# Design review: a nanobody against UPF0145 protein EUBHAL_00542

This site on the bacterial UPF0145 protein EUBHAL_00542 poses a mixed chemical problem. Hydrophobic side chains lie among exposed backbone groups and charges of both signs, so a binder must cover nonpolar surface without leaving polar groups unpaired. No binding was measured; every structure and outcome here is a computed prediction.

Target sequence: MLLVTTERIAGREIEPLGIVEGSSVQTVHAGKDIMNSLKTLVGGELTSYTEMMEKARTLAIDKMVRNAEQMGADAVVCVRYSSSEVMQGAAEVLVYGTAVRLI

Starting nanobody: QVQLVESGGGLVQAGGSLRLSCAASGFTSGYERDYWYRQAPGKEREWVAAIRSSGSYTRYADSVKGRFTISRDNAKNTVYLQMNSLKPEDTAVYYCNVLTQSKYLLIEEYWGQGTQVTVSA

Predicted starting complex, target first:
Amino acid sequence: MLLVTTERIAGREIEPLGIVEGSSVQTVHAGKDIMNSLKTLVGGELTSYTEMMEKARTLAIDKMVRNAEQMGADAVVCVRYSSSEVMQGAAEVLVYGTAVRLI
Amino acid sequence: QVQLVESGGGLVQAGGSLRLSCAASGFTSGYERDYWYRQAPGKEREWVAAIRSSGSYTRYADSVKGRFTISRDNAKNTVYLQMNSLKPEDTAVYYCNVLTQSKYLLIEEYWGQGTQVTVSA
């Protein structure tokens, strides 16, 4: 499945099929341990949160791609990400776009 | 080095059949879709058929639907276009095409050199 944030794929005509989306909610059950590690960090990356959010994005994309494949799509154009805290210790990643056929 | 090599073109009488092949080599990551295009002299290149690498989700241009069949042999990394009930208007250079994308990077485009199909009346 080709994924782009643009409306077109250069040199190709597209047939729009519809909106597709995927979402993932991840929890930080080790949040206590992460907070203790934060007390020792100075200006560094929070690796555990980064890895959690990367997993959430991957899962969300995989769900969107699966849905686009069932529609017979070749690509998803106008791919967009949205993330939010849905509650303390839980985040959602949403991904969406337009499923298309290339002709 | 990535290569797509078409074969199986030639001269055939109207109503006849040909089978085109496109052998793919040099891809370091898999690709998911194969396309056939054709270009008649003085015309724009047009899409003919598409197939997913799993062999599912075949699609055809209206002008060839019911006459042409696309298929794939994953063991040989080869895509086929079976062309039946050929008409003079099917005369063109036929190209195989692949689009690839690595980790949402730029889309890479690959074309074969083409194979000539000539359908005589």

Residues are numbered sequentially along each chain, not by an antibody scheme. At the start, the binder's CDR3 lay against the target's N-terminal loop and R12, while CDR1 and CDR2 reached toward target E69, D74 and the C-terminal strand. Each candidate was built on, and compared with, the best design so far, called the working design.

## 1. Y35R and E109Q

Together, Y35R in CDR1 and E109Q in CDR3 were predicted to weaken binding greatly. Binder Y35 had rested against target D74 and L102, and binder E109 had formed a salt bridge with target R12. The pair gave up an aromatic surface and a complementary charge, but the candidate could not be placed reliably, and neither mutation could be blamed alone.

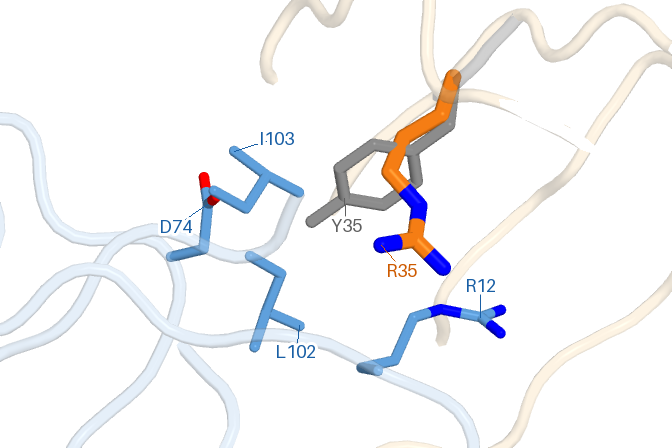
Y35R laid onto the earlier design's pose near target R12, D74, L102 and I103, with the old side chain gray, the new one orange and target residues blue. Dashes in these pictures mark polar contacts in a single prediction; a bond that most other predictions lack is treated as absent in the text.

## 2. L99V and T100Y

The CDR3 mutations L99V and T100Y ranked far worse. Binder L99 had nestled against target L2 and R12, while T100 only grazed target L2. A shorter valine might have lost reach, or the tyrosine might have crowded the loop; with the pose uncertain, both remained guesses.

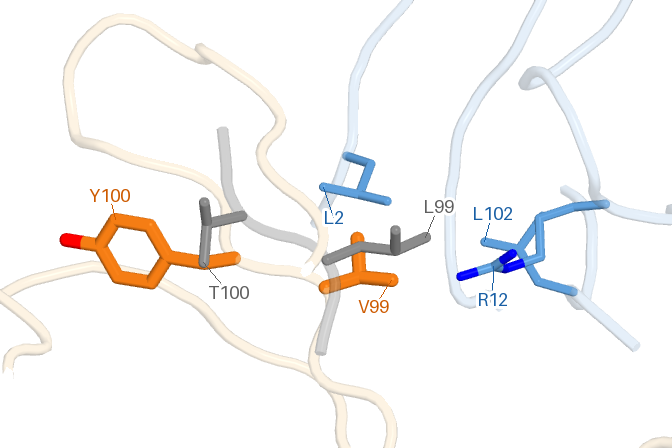
L99V and T100Y laid onto the earlier design's pose near target L2, R12 and L102.

## 3. E32V and R33I

Predicted affinity rose with E32V and R33I in CDR1. Binder E32 had hydrogen-bonded to the backbone of target M1 but sat near the like charge of target E69; valine made no lasting contact. Binder I33 lay against target L2 and D74, giving up arginine's salt bridge to D74 and its hydrogen bond to the target A73 backbone.

Binder Y31 also settled onto target M1 and L2, and framework Y37 gained a hydrogen bond to target R12, though binder Y35 stopped packing on target D74. Less repulsion and more nonpolar contact plausibly outweighed the losses. Both mutations entered the working design.

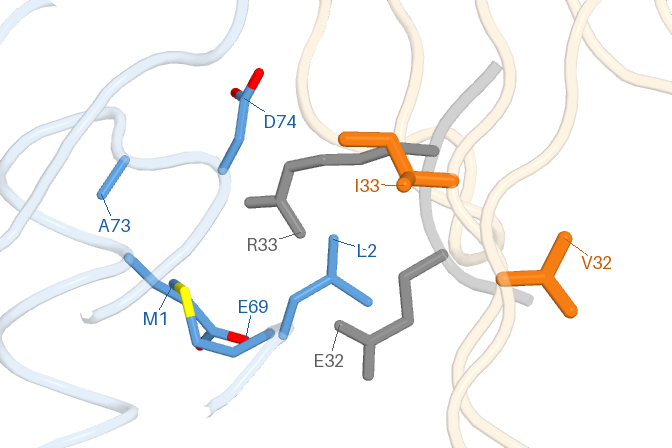
R33I and E32V beside target M1, L2, E69, A73 and D74.

## 4. Y31R and E109D

Y31R in CDR1, paired with E109D in CDR3, was predicted to be helpful. Binder R31 lost tyrosine's packing and backbone hydrogen bond at the target's N-terminus, but binder V32 now covered target M1 and L2, while binder I33 left L2. The shorter D109 kept the salt bridge to target R12. The contacts did not clearly explain the gain or divide the credit. Both mutations were carried forward.

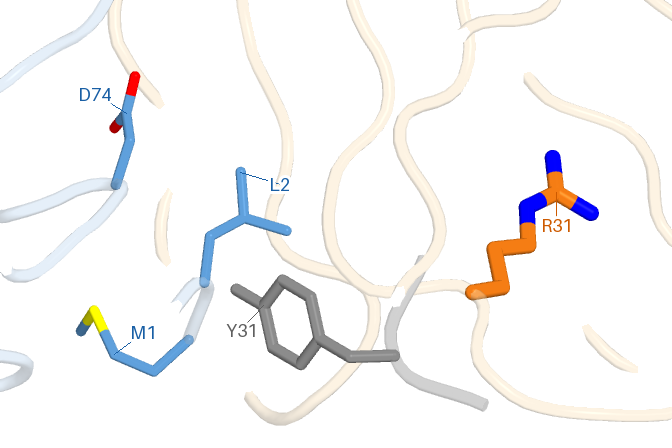
Y31R near target M1, L2 and D74.

## 5. R52T and I107V

With R52T in CDR2 and I107V in CDR3, predicted affinity fell sharply. Binder R52 had lain along target E69 and hydrogen-bonded to the target A73 backbone; threonine held neither contact. Binder I107 had spanned target L2, V4 and I9, whereas valine reached only L2. Framework Y37 also left target I103. Either shortening could have been costly.

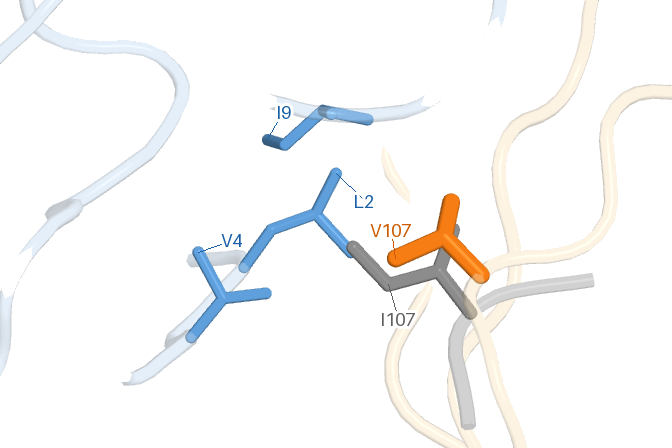
I107V beside target L2, V4 and I9.

## 6. V32T and R52T

The predicted effect of V32T with R52T was strongly negative. Binder T32, similar to valine in size but polar, only brushed target M1 and no longer covered L2. Binder T52 again lacked arginine's contacts. Binder R31 and I33 picked up target L3 and L2, respectively, but binder I107 slipped off target L2 and V4, and framework Y37 off target I103, suggesting a wider disturbance.

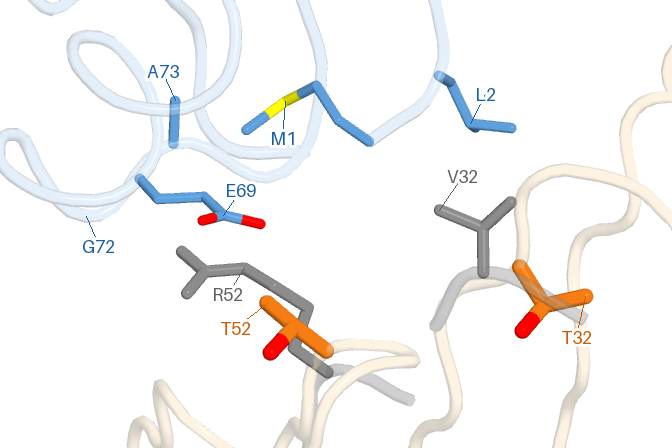
R52T and V32T near target M1, L2, E69, G72 and A73.

## 7. R52T and Y104K

Combining R52T with the CDR3 mutation Y104K ranked much worse. Binder Y104 had no stable contact in the working design, and lysine found none. Binder T52 scarcely reached target E69. Binder Y35 regained packing on target D74, but binder R59 lost its hydrogen bond to the target L102 backbone, and binder I107 lost target V4. As the common element of candidates 5 to 7, R52T was the likeliest cause, although it was never tested alone.

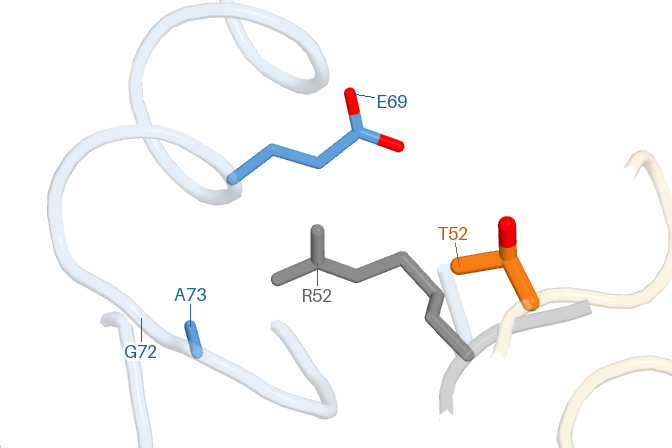
R52T beside target E69, G72 and A73.

## 8. L99F

On its own, L99F was predicted to be harmful. The binder's phenylalanine kept leucine's contacts with target L2 and R12 and added I9 and L102, while binder W111 also met target R12. The extra contacts did not account for the decline; the rigid ring may simply have fitted less comfortably.

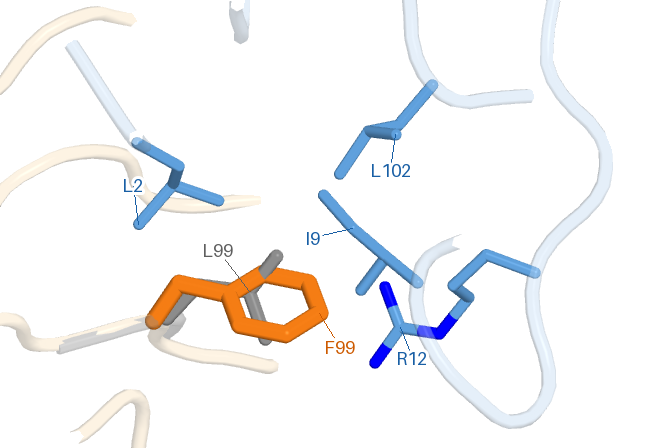
L99F among target L2, I9, R12 and L102.

## 9. Q101L and Y104E

Q101L and Y104E, both in CDR3, were predicted to weaken binding severely. Binder Q101 had hydrogen-bonded to the backbone of target L3, which a leucine side chain cannot do. Glutamate added a charge where binder Y104 had no steady partner. No dependable pose emerged, so the lost hydrogen bond was only a possible cause.

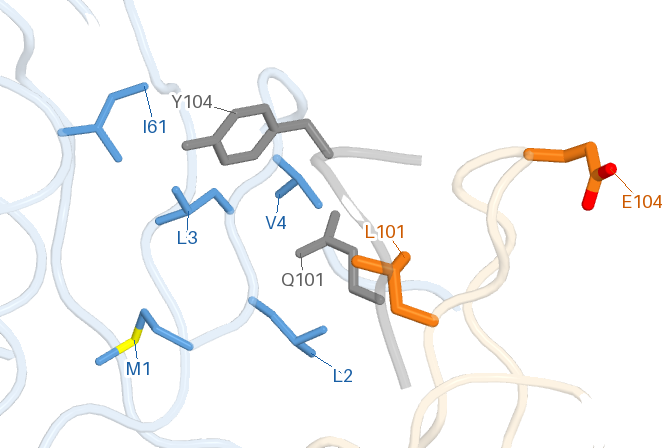
Q101L and Y104E near target M1, L2, L3, V4 and I61.

## 10. Y57E

Y57E in CDR2 ranked worse. Binder Y57 had covered target G72 and hydrogen-bonded to its backbone, whereas glutamate made only glancing contact. It probably also suited this region poorly because target E69 and D74 carry the same charge.

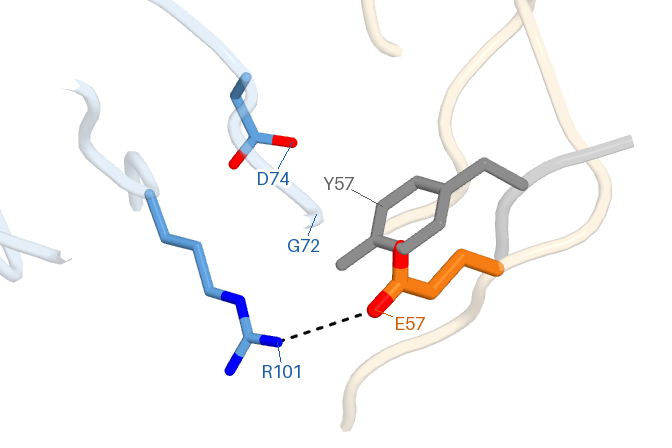
Y57E near target G72, D74 and R101.

## 11. Y104F

Y104F was predicted to be harmless, with no clear benefit. Binder Y104 had lacked a steady contact and phenylalanine merely skimmed target Y81, so the hydroxyl appeared dispensable. The working design kept tyrosine.

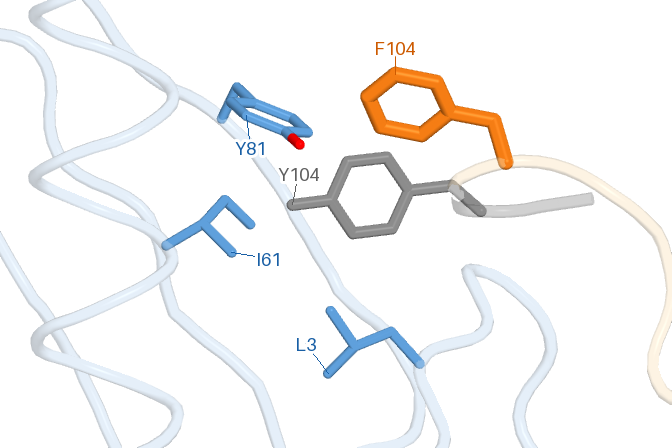
Y104F near target L3, I61 and Y81.

## 12. S53R and Y104G

Predicted affinity fell when S53R in CDR2 was combined with Y104G. Neither binder position held a lasting target contact before or after, so contacts offered no explanation. Glycine may have made CDR3 too flexible, but an effect of the arginine could not be excluded.

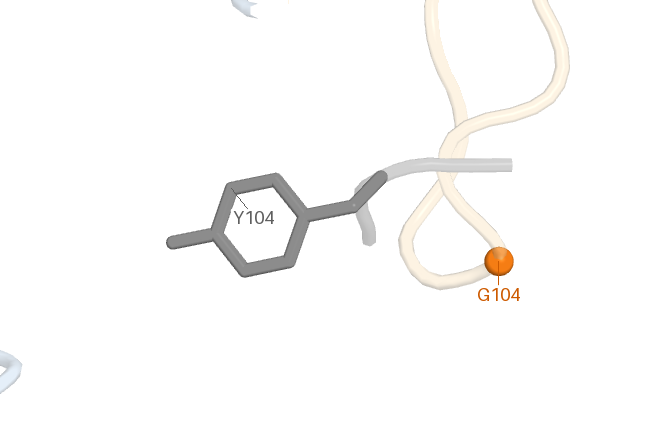
Y104G, with the old binder laid onto the new pose and no target residue close enough to be drawn.

## 13. Y104W and D109N

The candidate carrying Y104W and D109N ranked about level with the working design. The larger W104 reached target L3 and I61, while binder N109 replaced the salt bridge to target R12 with a hydrogen bond. A gain may have offset a loss, or both changes may have mattered little. Neither was kept.

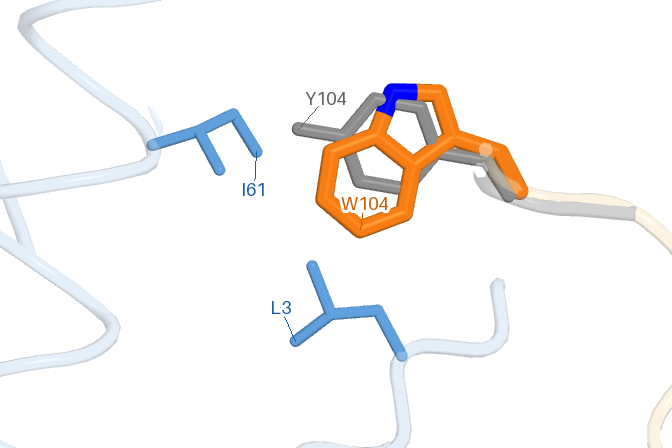
Y104W beside target L3 and I61.

## 14. I107F

I107F alone had a large negative predicted effect. The binder's phenylalanine touched target L2, V4 and I9, just as isoleucine had, but binder L99 lost its contact with target L2. The ring was probably too bulky to share this patch with its neighbor.

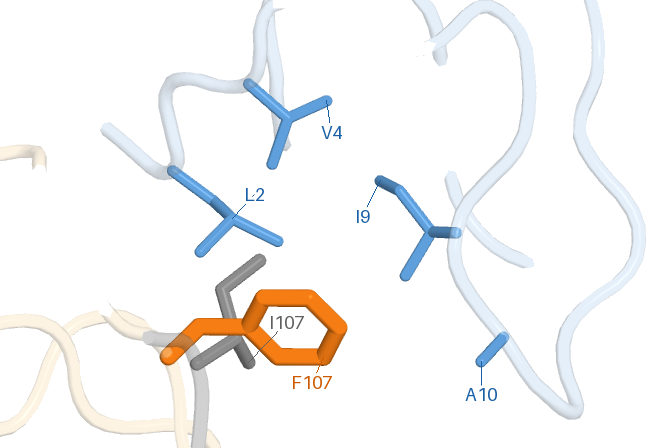
I107F beside target L2, V4, I9 and A10.

## 15. Y57R

Y57R was predicted to strengthen binding. Binder R57 still covered target G72 and traded tyrosine's backbone hydrogen bond for one to target E69, with which it also formed a salt bridge. Binder R52 switched from packing on E69 to a salt bridge with it. Binder Y35 exchanged its hydrogen bond to target D74 for packing and a backbone hydrogen bond at target L102, while framework Y37 left target I103.

Set beside Y57E, this suggested that the acidic patch rewarded positive charge at this position. Y57R joined the working design.

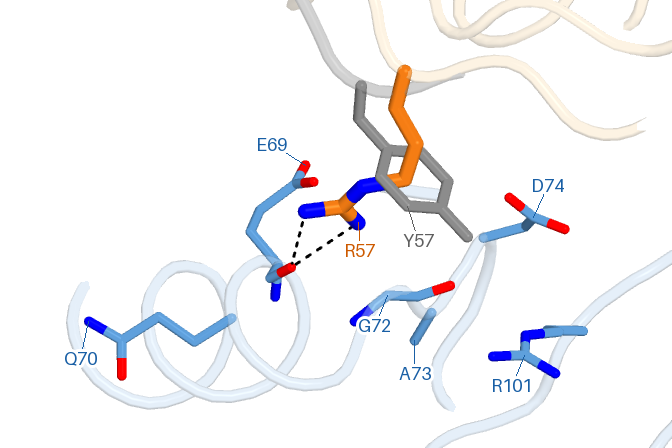
Y57R near target E69, Q70, G72, A73, D74 and R101.

## 16. S54H and R59Y

The CDR2 pair S54H and R59Y ranked far worse. Binder S54 had only brushed target E69. Binder R59, however, had formed a salt bridge with target D74, hydrogen-bonded to the target L102 backbone and lain against target R101 despite their like charges. Losing that network seemed the likelier cause, but the pose was unreliable and the mutations were not separated.

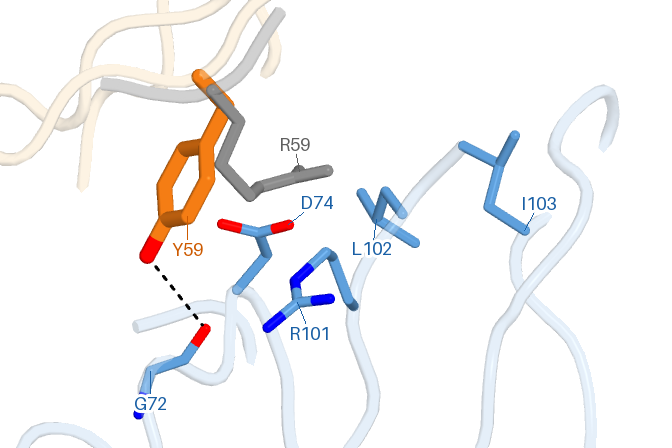
R59Y near target G72, D74, R101, L102 and I103.

## 17. V32F

Predicted affinity dropped steeply with V32F. The binder's phenylalanine retained valine's contacts with target M1 and L2 and extended to D74. A ring pressed against that carboxylate might have hindered its solvation or pairing, though the contacts alone did not establish a cause.

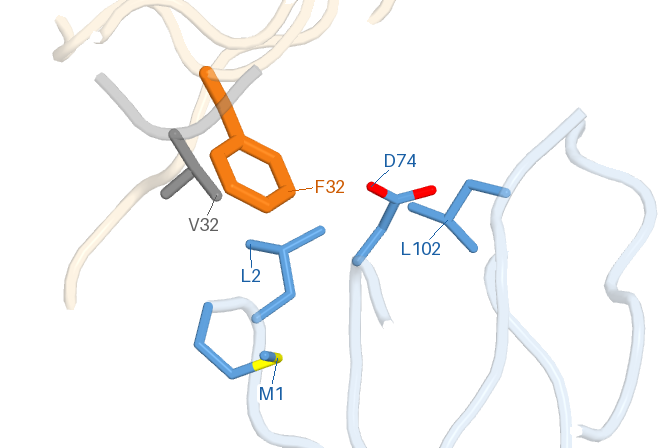
V32F beside target M1, L2, D74 and L102.

## What the predictions favor at this site

Candidate 15 was the best overall. It carried Y31R, E32V, R33I, Y57R and E109D, had a confidently modelled interface, and ranked far above the starting nanobody.

Final sequence: QVQLVESGGGLVQAGGSLRLSCAASGFTSGRVIDYWYRQAPGKEREWVAAIRSSGSRTRYADSVKGRFTISRDNAKNTVYLQMNSLKPEDTAVYYCNVLTQSKYLLIEDYWGQGTQVTVSA

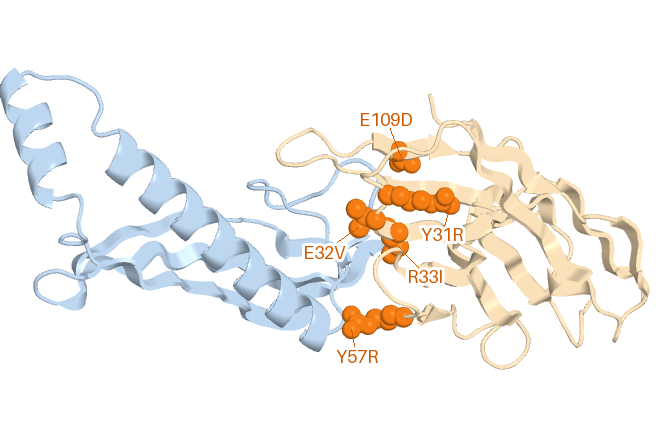
The final complex, with the target pale blue, the binder pale orange and side chains that differ from the start as orange spheres.

Over the target's nonpolar N-terminal patch (M1, L2, V4 and I9), the predictions favored aliphatic side chains of moderate size: binder V32, L99 and I107. Phenylalanine ranked worse at all three, even when it touched more residues. Smaller or more polar replacements also fared badly, though only in pairs.

Around target E69 and D74, they favored arginines at binder 52, 57 and 59, which can pair with carboxylates and hydrogen-bond to backbone. The evidence was cleanest at 57, where glutamate was harmful. Positive charge was not needed everywhere, since binder I33 sat against target D74 in the best design.

Target R12 was met by polar partners, binder Y37, N97 and D109, although asparagine at 109 was tolerated alongside W104. Binder Q101 bonded to the target L3 backbone, and binder Y35 and framework W47 covered the target's L102–I103 end. Binder 104 accepted other aromatics without a net gain.

The predictions argue for preserving these polar partners and for avoiding rings at binder 32, 99 and 107, acid at 57, and loss of arginine at 52 or 59.